# Changing a minibinder against a bacterial DUF4242 domain-containing protein

Target sequence: MSLYIIVHSLKVSSEQFSAAMQSEAVPELAKAMSSGATPAKCLKSWNPLPYGKTDTFICLWEANNPSDIEATLGPDMLGMITCDPMQVDEIDWADVAKAAI

Starting binder, the first template: SREESVIAILRWNLSQARENLAIARSPIRIPREGLEYQRRAAKLYIAQARRYIRKYPGDRRIVRVARRNLPELQRILREIRAVIRARS

Predicted starting complex, target first:
Amino acid sequence: MSLYIIVHSLKVSSEQFSAAMQSEAVPELAKAMSSGATPAKCLKSWNPLPYGKTDTFICLWEANNPSDIEATLGPDMLGMITCDPMQVDEIDWADVAKAAI
Amino acid sequence: SREESVIAILRWNLSQARENLAIARSPIRIPREGLEYQRRAAKLYIAQARRYIRKYPGDRRIVRVARRNLPELQRILREIRAVIRARS
């Protein structure tokens, strides 16, 4: 399992994206993808839309392969957002600070 | 269940609207595009609550939560609009 950051670009308006996130299917999908019941696990998302960054949504994923993230998102979501996962390592600056002492 | 999913959406919408208003009122002036997003999101949440009342009129729990959301969401919408006007 590896960590991936995805800076999604919206392919649709922020209104259309927000309306899609109101689907009755979303709470069950959120439960499934946060628990590891889907091919990839979504750990966290950051929503910059209320701050005026109206074309972006950011996610952190745990997956074996980038294709597992695409499989989890599915065609409807991929029609609304881009998906170009960037593999990353996590740096916890508190841990770095502790090691310096 | 569908009832649990709908209630989760209703609760999430109110939580988001409250957080958005807190962002709008913060000392850091956000761009107008962010305020306009927040205004449109509040309108969407109101419309969604009204839609659920019409769609599930026999579900007492859904109707109760949706109806409790409406006055708060309407207040939040008015307050977001006021922030926008003050910055015009």

All structures and binding effects here are computed by a model, not measured in a laboratory.

## S5->P/I9->E/R40->M/Y45->L

How does this mutant compare with the starting binder?

Prediction: Affinity decreases sharply, and the model cannot place the binder reliably. In the template, binder S5 rests on target P27, and I9 on Q22, E24 and P27. Proline may distort helix 1 and glutamate may repel E24, but neither change is isolated.

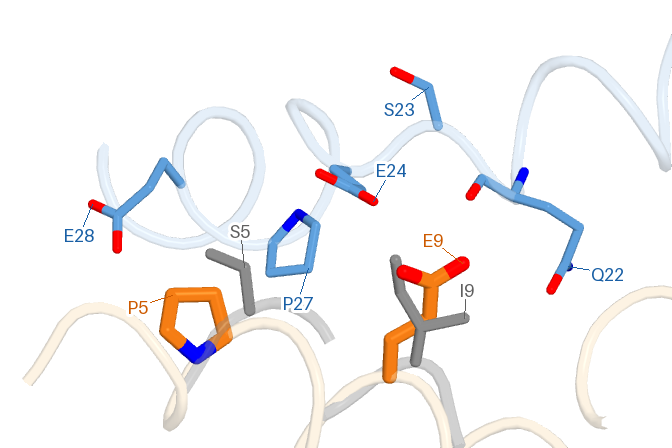
I9->E and S5->P overlaid on the template's pose near target Q22, E24 and P27, with old side chains gray, new ones orange and target residues blue. Throughout, dashed lines are the polar contacts of just the one model drawn; the text goes by what most predictions agree on, which may be fewer bonds.

## E4->R/P31->N

What follows from a charge reversal and a loop change?

Prediction: Affinity is about the same, so the template stays. Binder position 4 has no lasting contact with either charge. Loop residue P31 only grazes target Y51, and asparagine likewise grazes Y51 and G52.

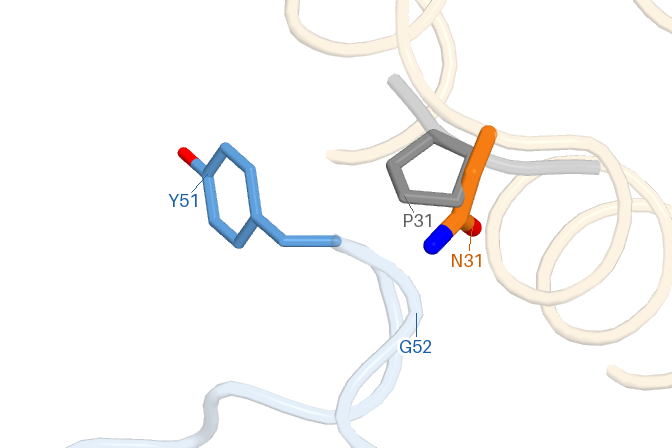
P31->N beside target Y51 and G52.

## L44->I

Does side-chain branching matter here in helix 2?

Prediction: Affinity is essentially unchanged, and the template keeps leucine. Binder L44 lies against target S18, A19 and Q22, whereas isoleucine just brushes E15, S18 and Q22. Snug packing here seems dispensable.

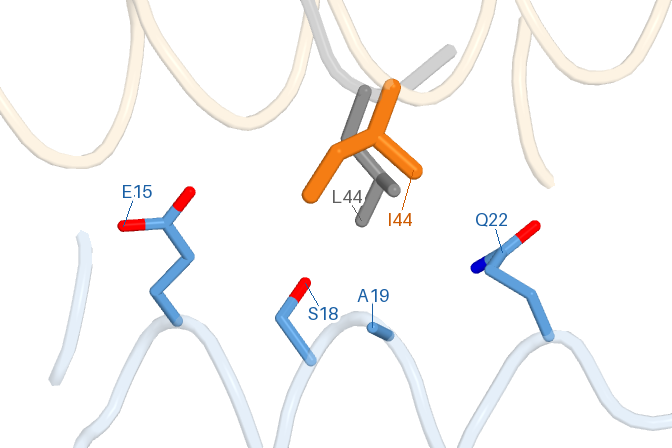
L44->I with target E15, S18, A19 and Q22.

## P31->V/K55->Y

How does the binder fare with valine and tyrosine here?

Prediction: Affinity decreases greatly, with no dependable binding pose. Tyrosine cannot reproduce binder K55's salt bridge to target E24. That loss is a plausible cause, since P31 is peripheral and tolerates asparagine, though valine could also disturb the loop.

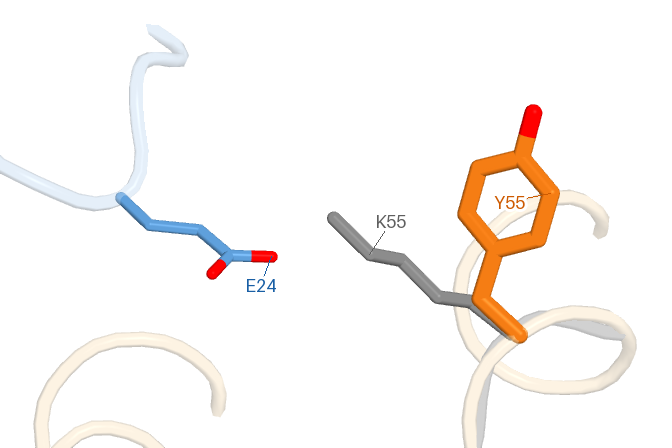
K55->Y overlaid on the template's pose at target E24.

## Q48->N

What does a shorter amide in helix 2 do?

Prediction: Affinity increases, and this mutant becomes the template. Binder Q48 hydrogen-bonds to the backbone of target Q22, and N48 also bonds to Q22. The shorter reach may reseat the binder: its E4, S5 and W12 gain contacts with target K31, E28 and M21, respectively, although I9 leaves Q22 and Y56 loses its hydrogen bond to E24.

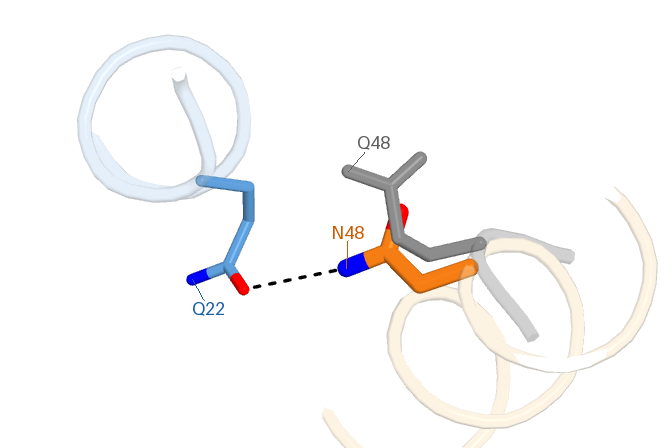
Q48->N beside target Q22.

## S5->V/Y37->F/R40->K/Y52->I

What happens when both helices change at these sites?

Prediction: A large decrease in affinity leaves no trustworthy pose. The changes remove the hydroxyls that bond binder S5 to target E28 and Y37 to S18. They also alter R40, which pairs with target E15, and Y52, which leans on E24. Their individual costs are unknown.

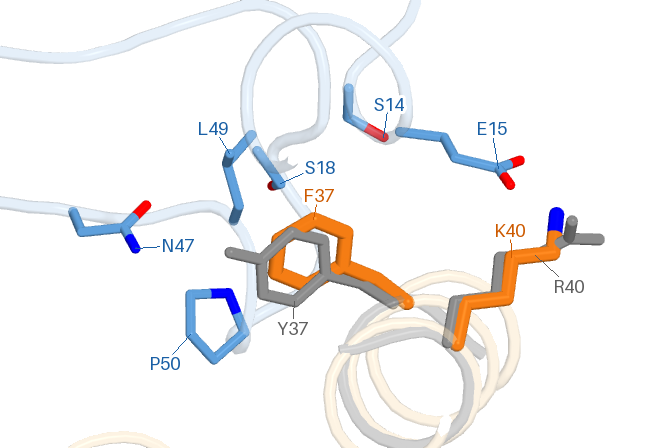
Y37->F and R40->K overlaid on the template's pose near target E15, S18, L49 and P50.

## S1->D/Q16->M

Do these changes at the interface's edge matter?

Prediction: Affinity decreases, so both are dropped. Binder S1 skims target E28 and K31, while aspartate skims only K31. Methionine loses binder Q16's faint contact with target N47. Such marginal contacts do not explain the result.

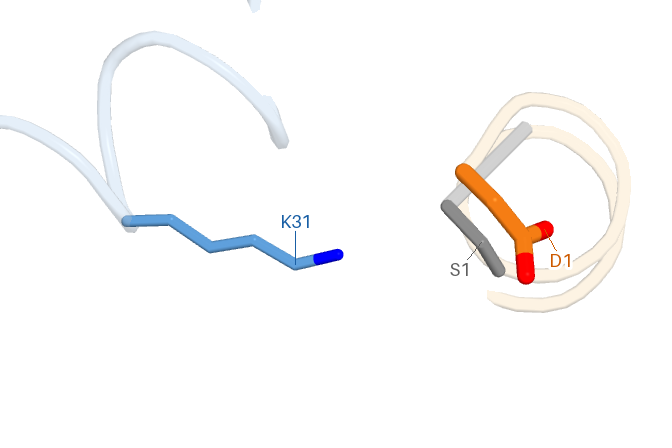
S1->D near target K31.

## I9->L/E19->K

How does this pair in helix 1 affect binding?

Prediction: Affinity increases, and both changes enter the template. Binder position 9 shifts from target E24 and P27 to Q22 and S23, while position 19 stays out of contact. Binder R51 gains a bond to target Q22's backbone, though Y37 loses one to S18. Leucine may fit better, but lysine could contribute by favoring the acidic target surface.

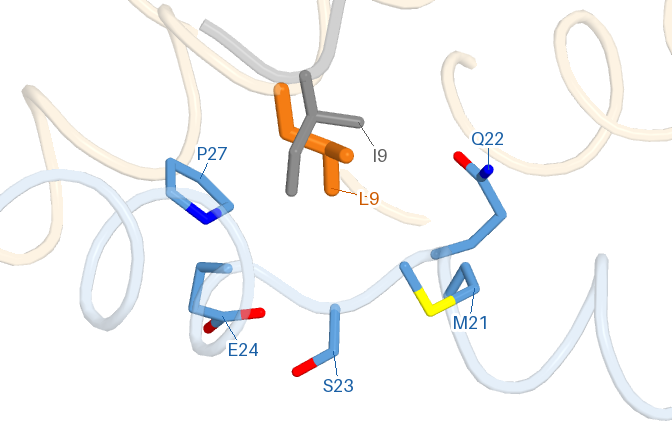
I9->L among target Q22, S23, E24 and P27.

## N13->A/I30->V

What comes of trimming these two side chains?

Prediction: This mutant increases affinity and takes over as the template. Alanine gives up binder N13's hydrogen bond to target Q22, while loop residue V30 still nestles against target Y51. Binder L9 gains packing on target P27, and N20 on P50. Closer seating or alanine's preference for helices may outweigh the lost bond.

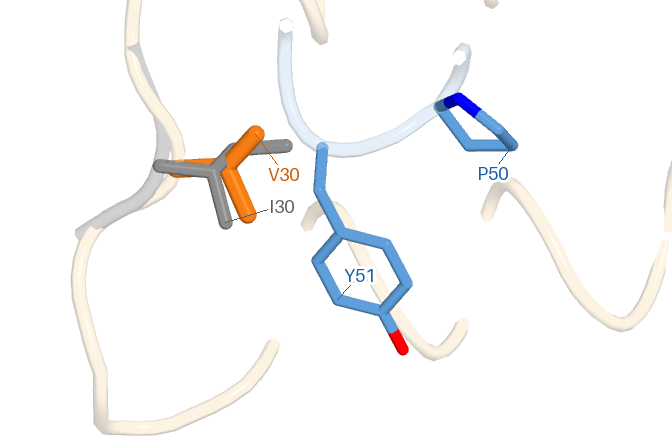
I30->V beside target P50 and Y51.

## I23->V

What does the same trim do in helix 1?

Prediction: Affinity decreases, so isoleucine stays. Both residues at binder position 23 touch target Y51, and the mutant even adds packing between binder Y37 and target S14. The contacts offer no clear explanation, but valine may cover the tyrosine ring less fully.

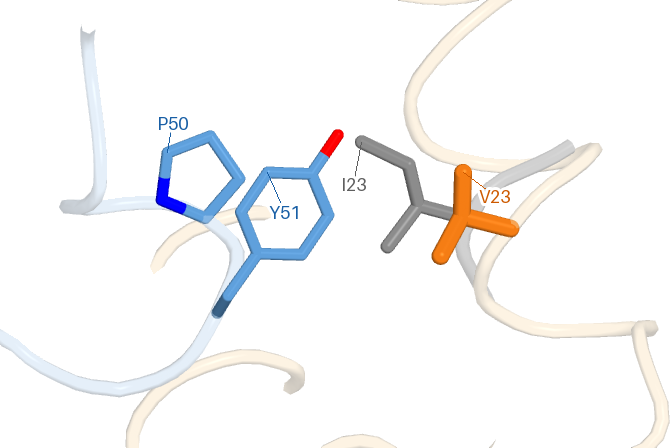
I23->V beside target P50 and Y51.

## L9->T/W12->I

How do beta-branched residues fare at these helical sites?

Prediction: They decrease affinity and are not kept. Binder L9 spans target Q22, S23 and P27, whereas threonine reaches only Q22. Isoleucine loses binder W12's packing against target V26. Together they probably bury too little nonpolar surface.

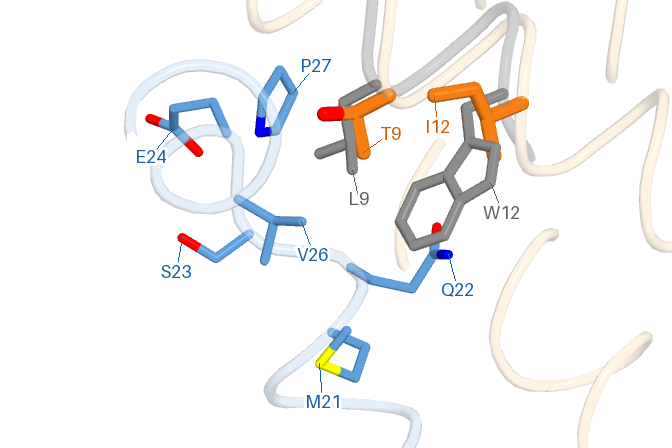
L9->T and W12->I near target Q22, S23, V26 and P27.

## I23->V/Y52->K

What happens when valine 23 is paired with a lysine?

Prediction: Affinity decreases, leaving the template in place. Binder K52 replaces tyrosine's hydrogen bond to target E24 with a salt bridge, and V23 still meets target Y51. Since I23->V is unfavorable alone, the lysine need not be responsible.

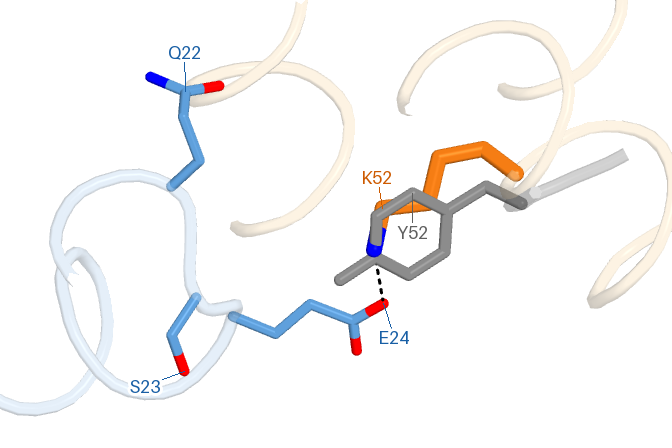
Y52->K near target Q22, S23 and E24.

## L9->H/N20->W/V30->L/G34->N

How does the interface respond to these side chains?

Prediction: Affinity decreases steeply, and the pose becomes uncertain. Binder N20, V30 and G34 all border the target's L49 to G52 stretch, so enlarging them may crowd it. Histidine also makes binder position 9 more polar where it faces target P27.

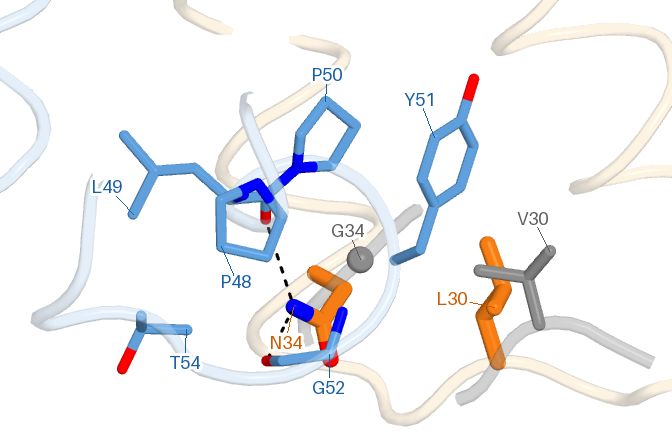
G34->N and V30->L overlaid on the template's pose near target L49, P50, Y51 and G52.

## R25->Q

What does removing this positive charge do?

Prediction: Affinity holds about level, and the template is retained. Neither residue at binder position 25 engages the target. A new salt bridge from binder R2 to target E28 brings no evident benefit.

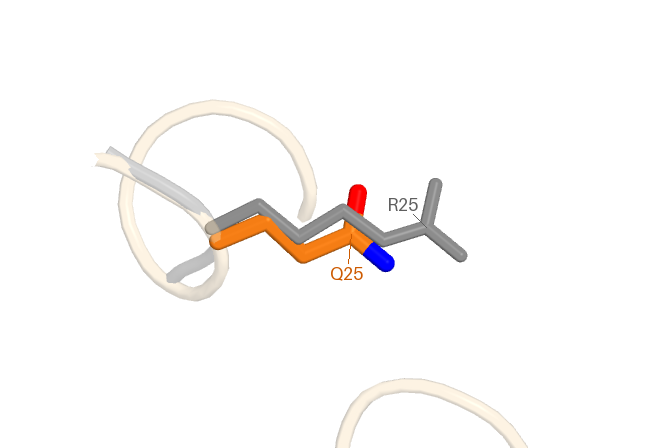
R25->Q, with no target residue near enough to draw.

## R40->Y/A41->E/R51->A/Y52->K

How does this remodelling of helix 2 fare?

Prediction: Affinity increases, making this mutant the template. Binder R40 only grazes the target, whereas Y40 lies against target E15 and hydrogen-bonds to its backbone. Binder E41 bonds to target S18, which alanine cannot do. Binder K52 pairs with target E24, while A51 gives up arginine's light touch on Q22. The added polar contacts probably help, but the credit cannot be divided.

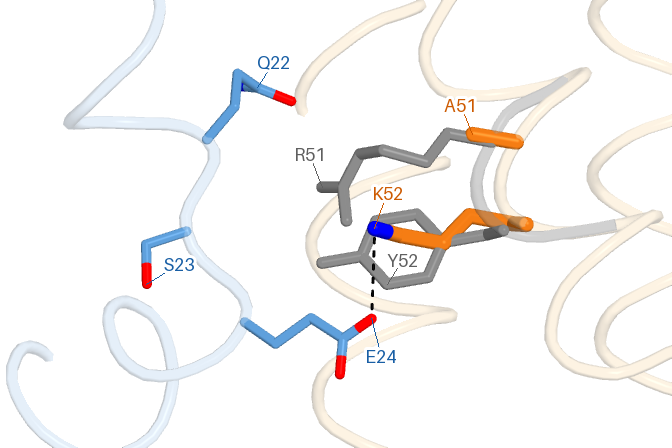
Y52->K and R51->A near target Q22, S23 and E24.

## S5->D/V30->E/K55->E/Y56->D

What is the effect of these acidic residues?

Prediction: Affinity decreases drastically and no credible pose emerges, so the template stands. Binder K55 and Y56 both bond to target E24, which acids would likely repel. Charge also replaces binder V30's nonpolar contact with target Y51, and D5 would sit near target P27 and E28.

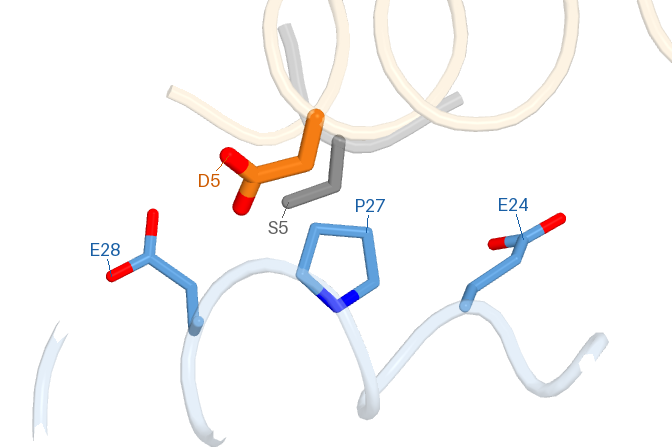
S5->D overlaid on the template's pose near target E24, P27 and E28.

## What the predictions favor

The best design is the R40->Y/A41->E/R51->A/Y52->K mutant, which also carries Q48->N, I9->L/E19->K and N13->A/I30->V. Its modelled interface is confident, and its predicted affinity is far above the starting binder's.

Final sequence: SREESVIALLRWALSQARKNLAIARSPIRVPREGLEYQRYEAKLYIANARAKIRKYPGDRRIVRVARRNLPELQRILREIRAVIRARS

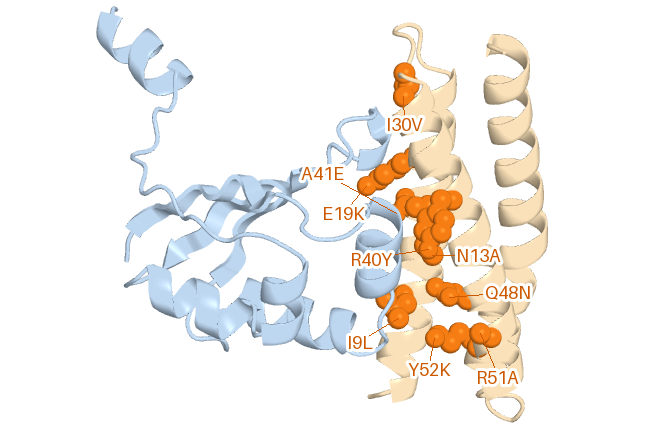
The final complex, with the target pale blue, the binder pale orange and side chains differing from the start as orange spheres.

The predictions favor positive and hydrogen-bonding partners for target E24, supplied by binder K52, K55 and Y56. Along helix 1, they favor small residues at 5 and 8 against target P27, with hydrophobic V6, L9 and W12 covering the stretch from M21 to P27.

Target Y51 suits aliphatic partners, binder I23 and V30, while target L49 and P50 take the ring of binder Y37, and P50's backbone bonds to Q38. The target helix bearing E15 and S18 suits side chains that both pack and hydrogen-bond, as binder Y40 and E41 do. Near target Q22, asparagine is favored over glutamine at binder position 48.

Avoid shortening binder I23. Mutants with several changes also suggest, less firmly, avoiding acids facing target E24, loss of binder K55, polar residues at position 9, proline in helix 1 and added bulk around target P50 and Y51.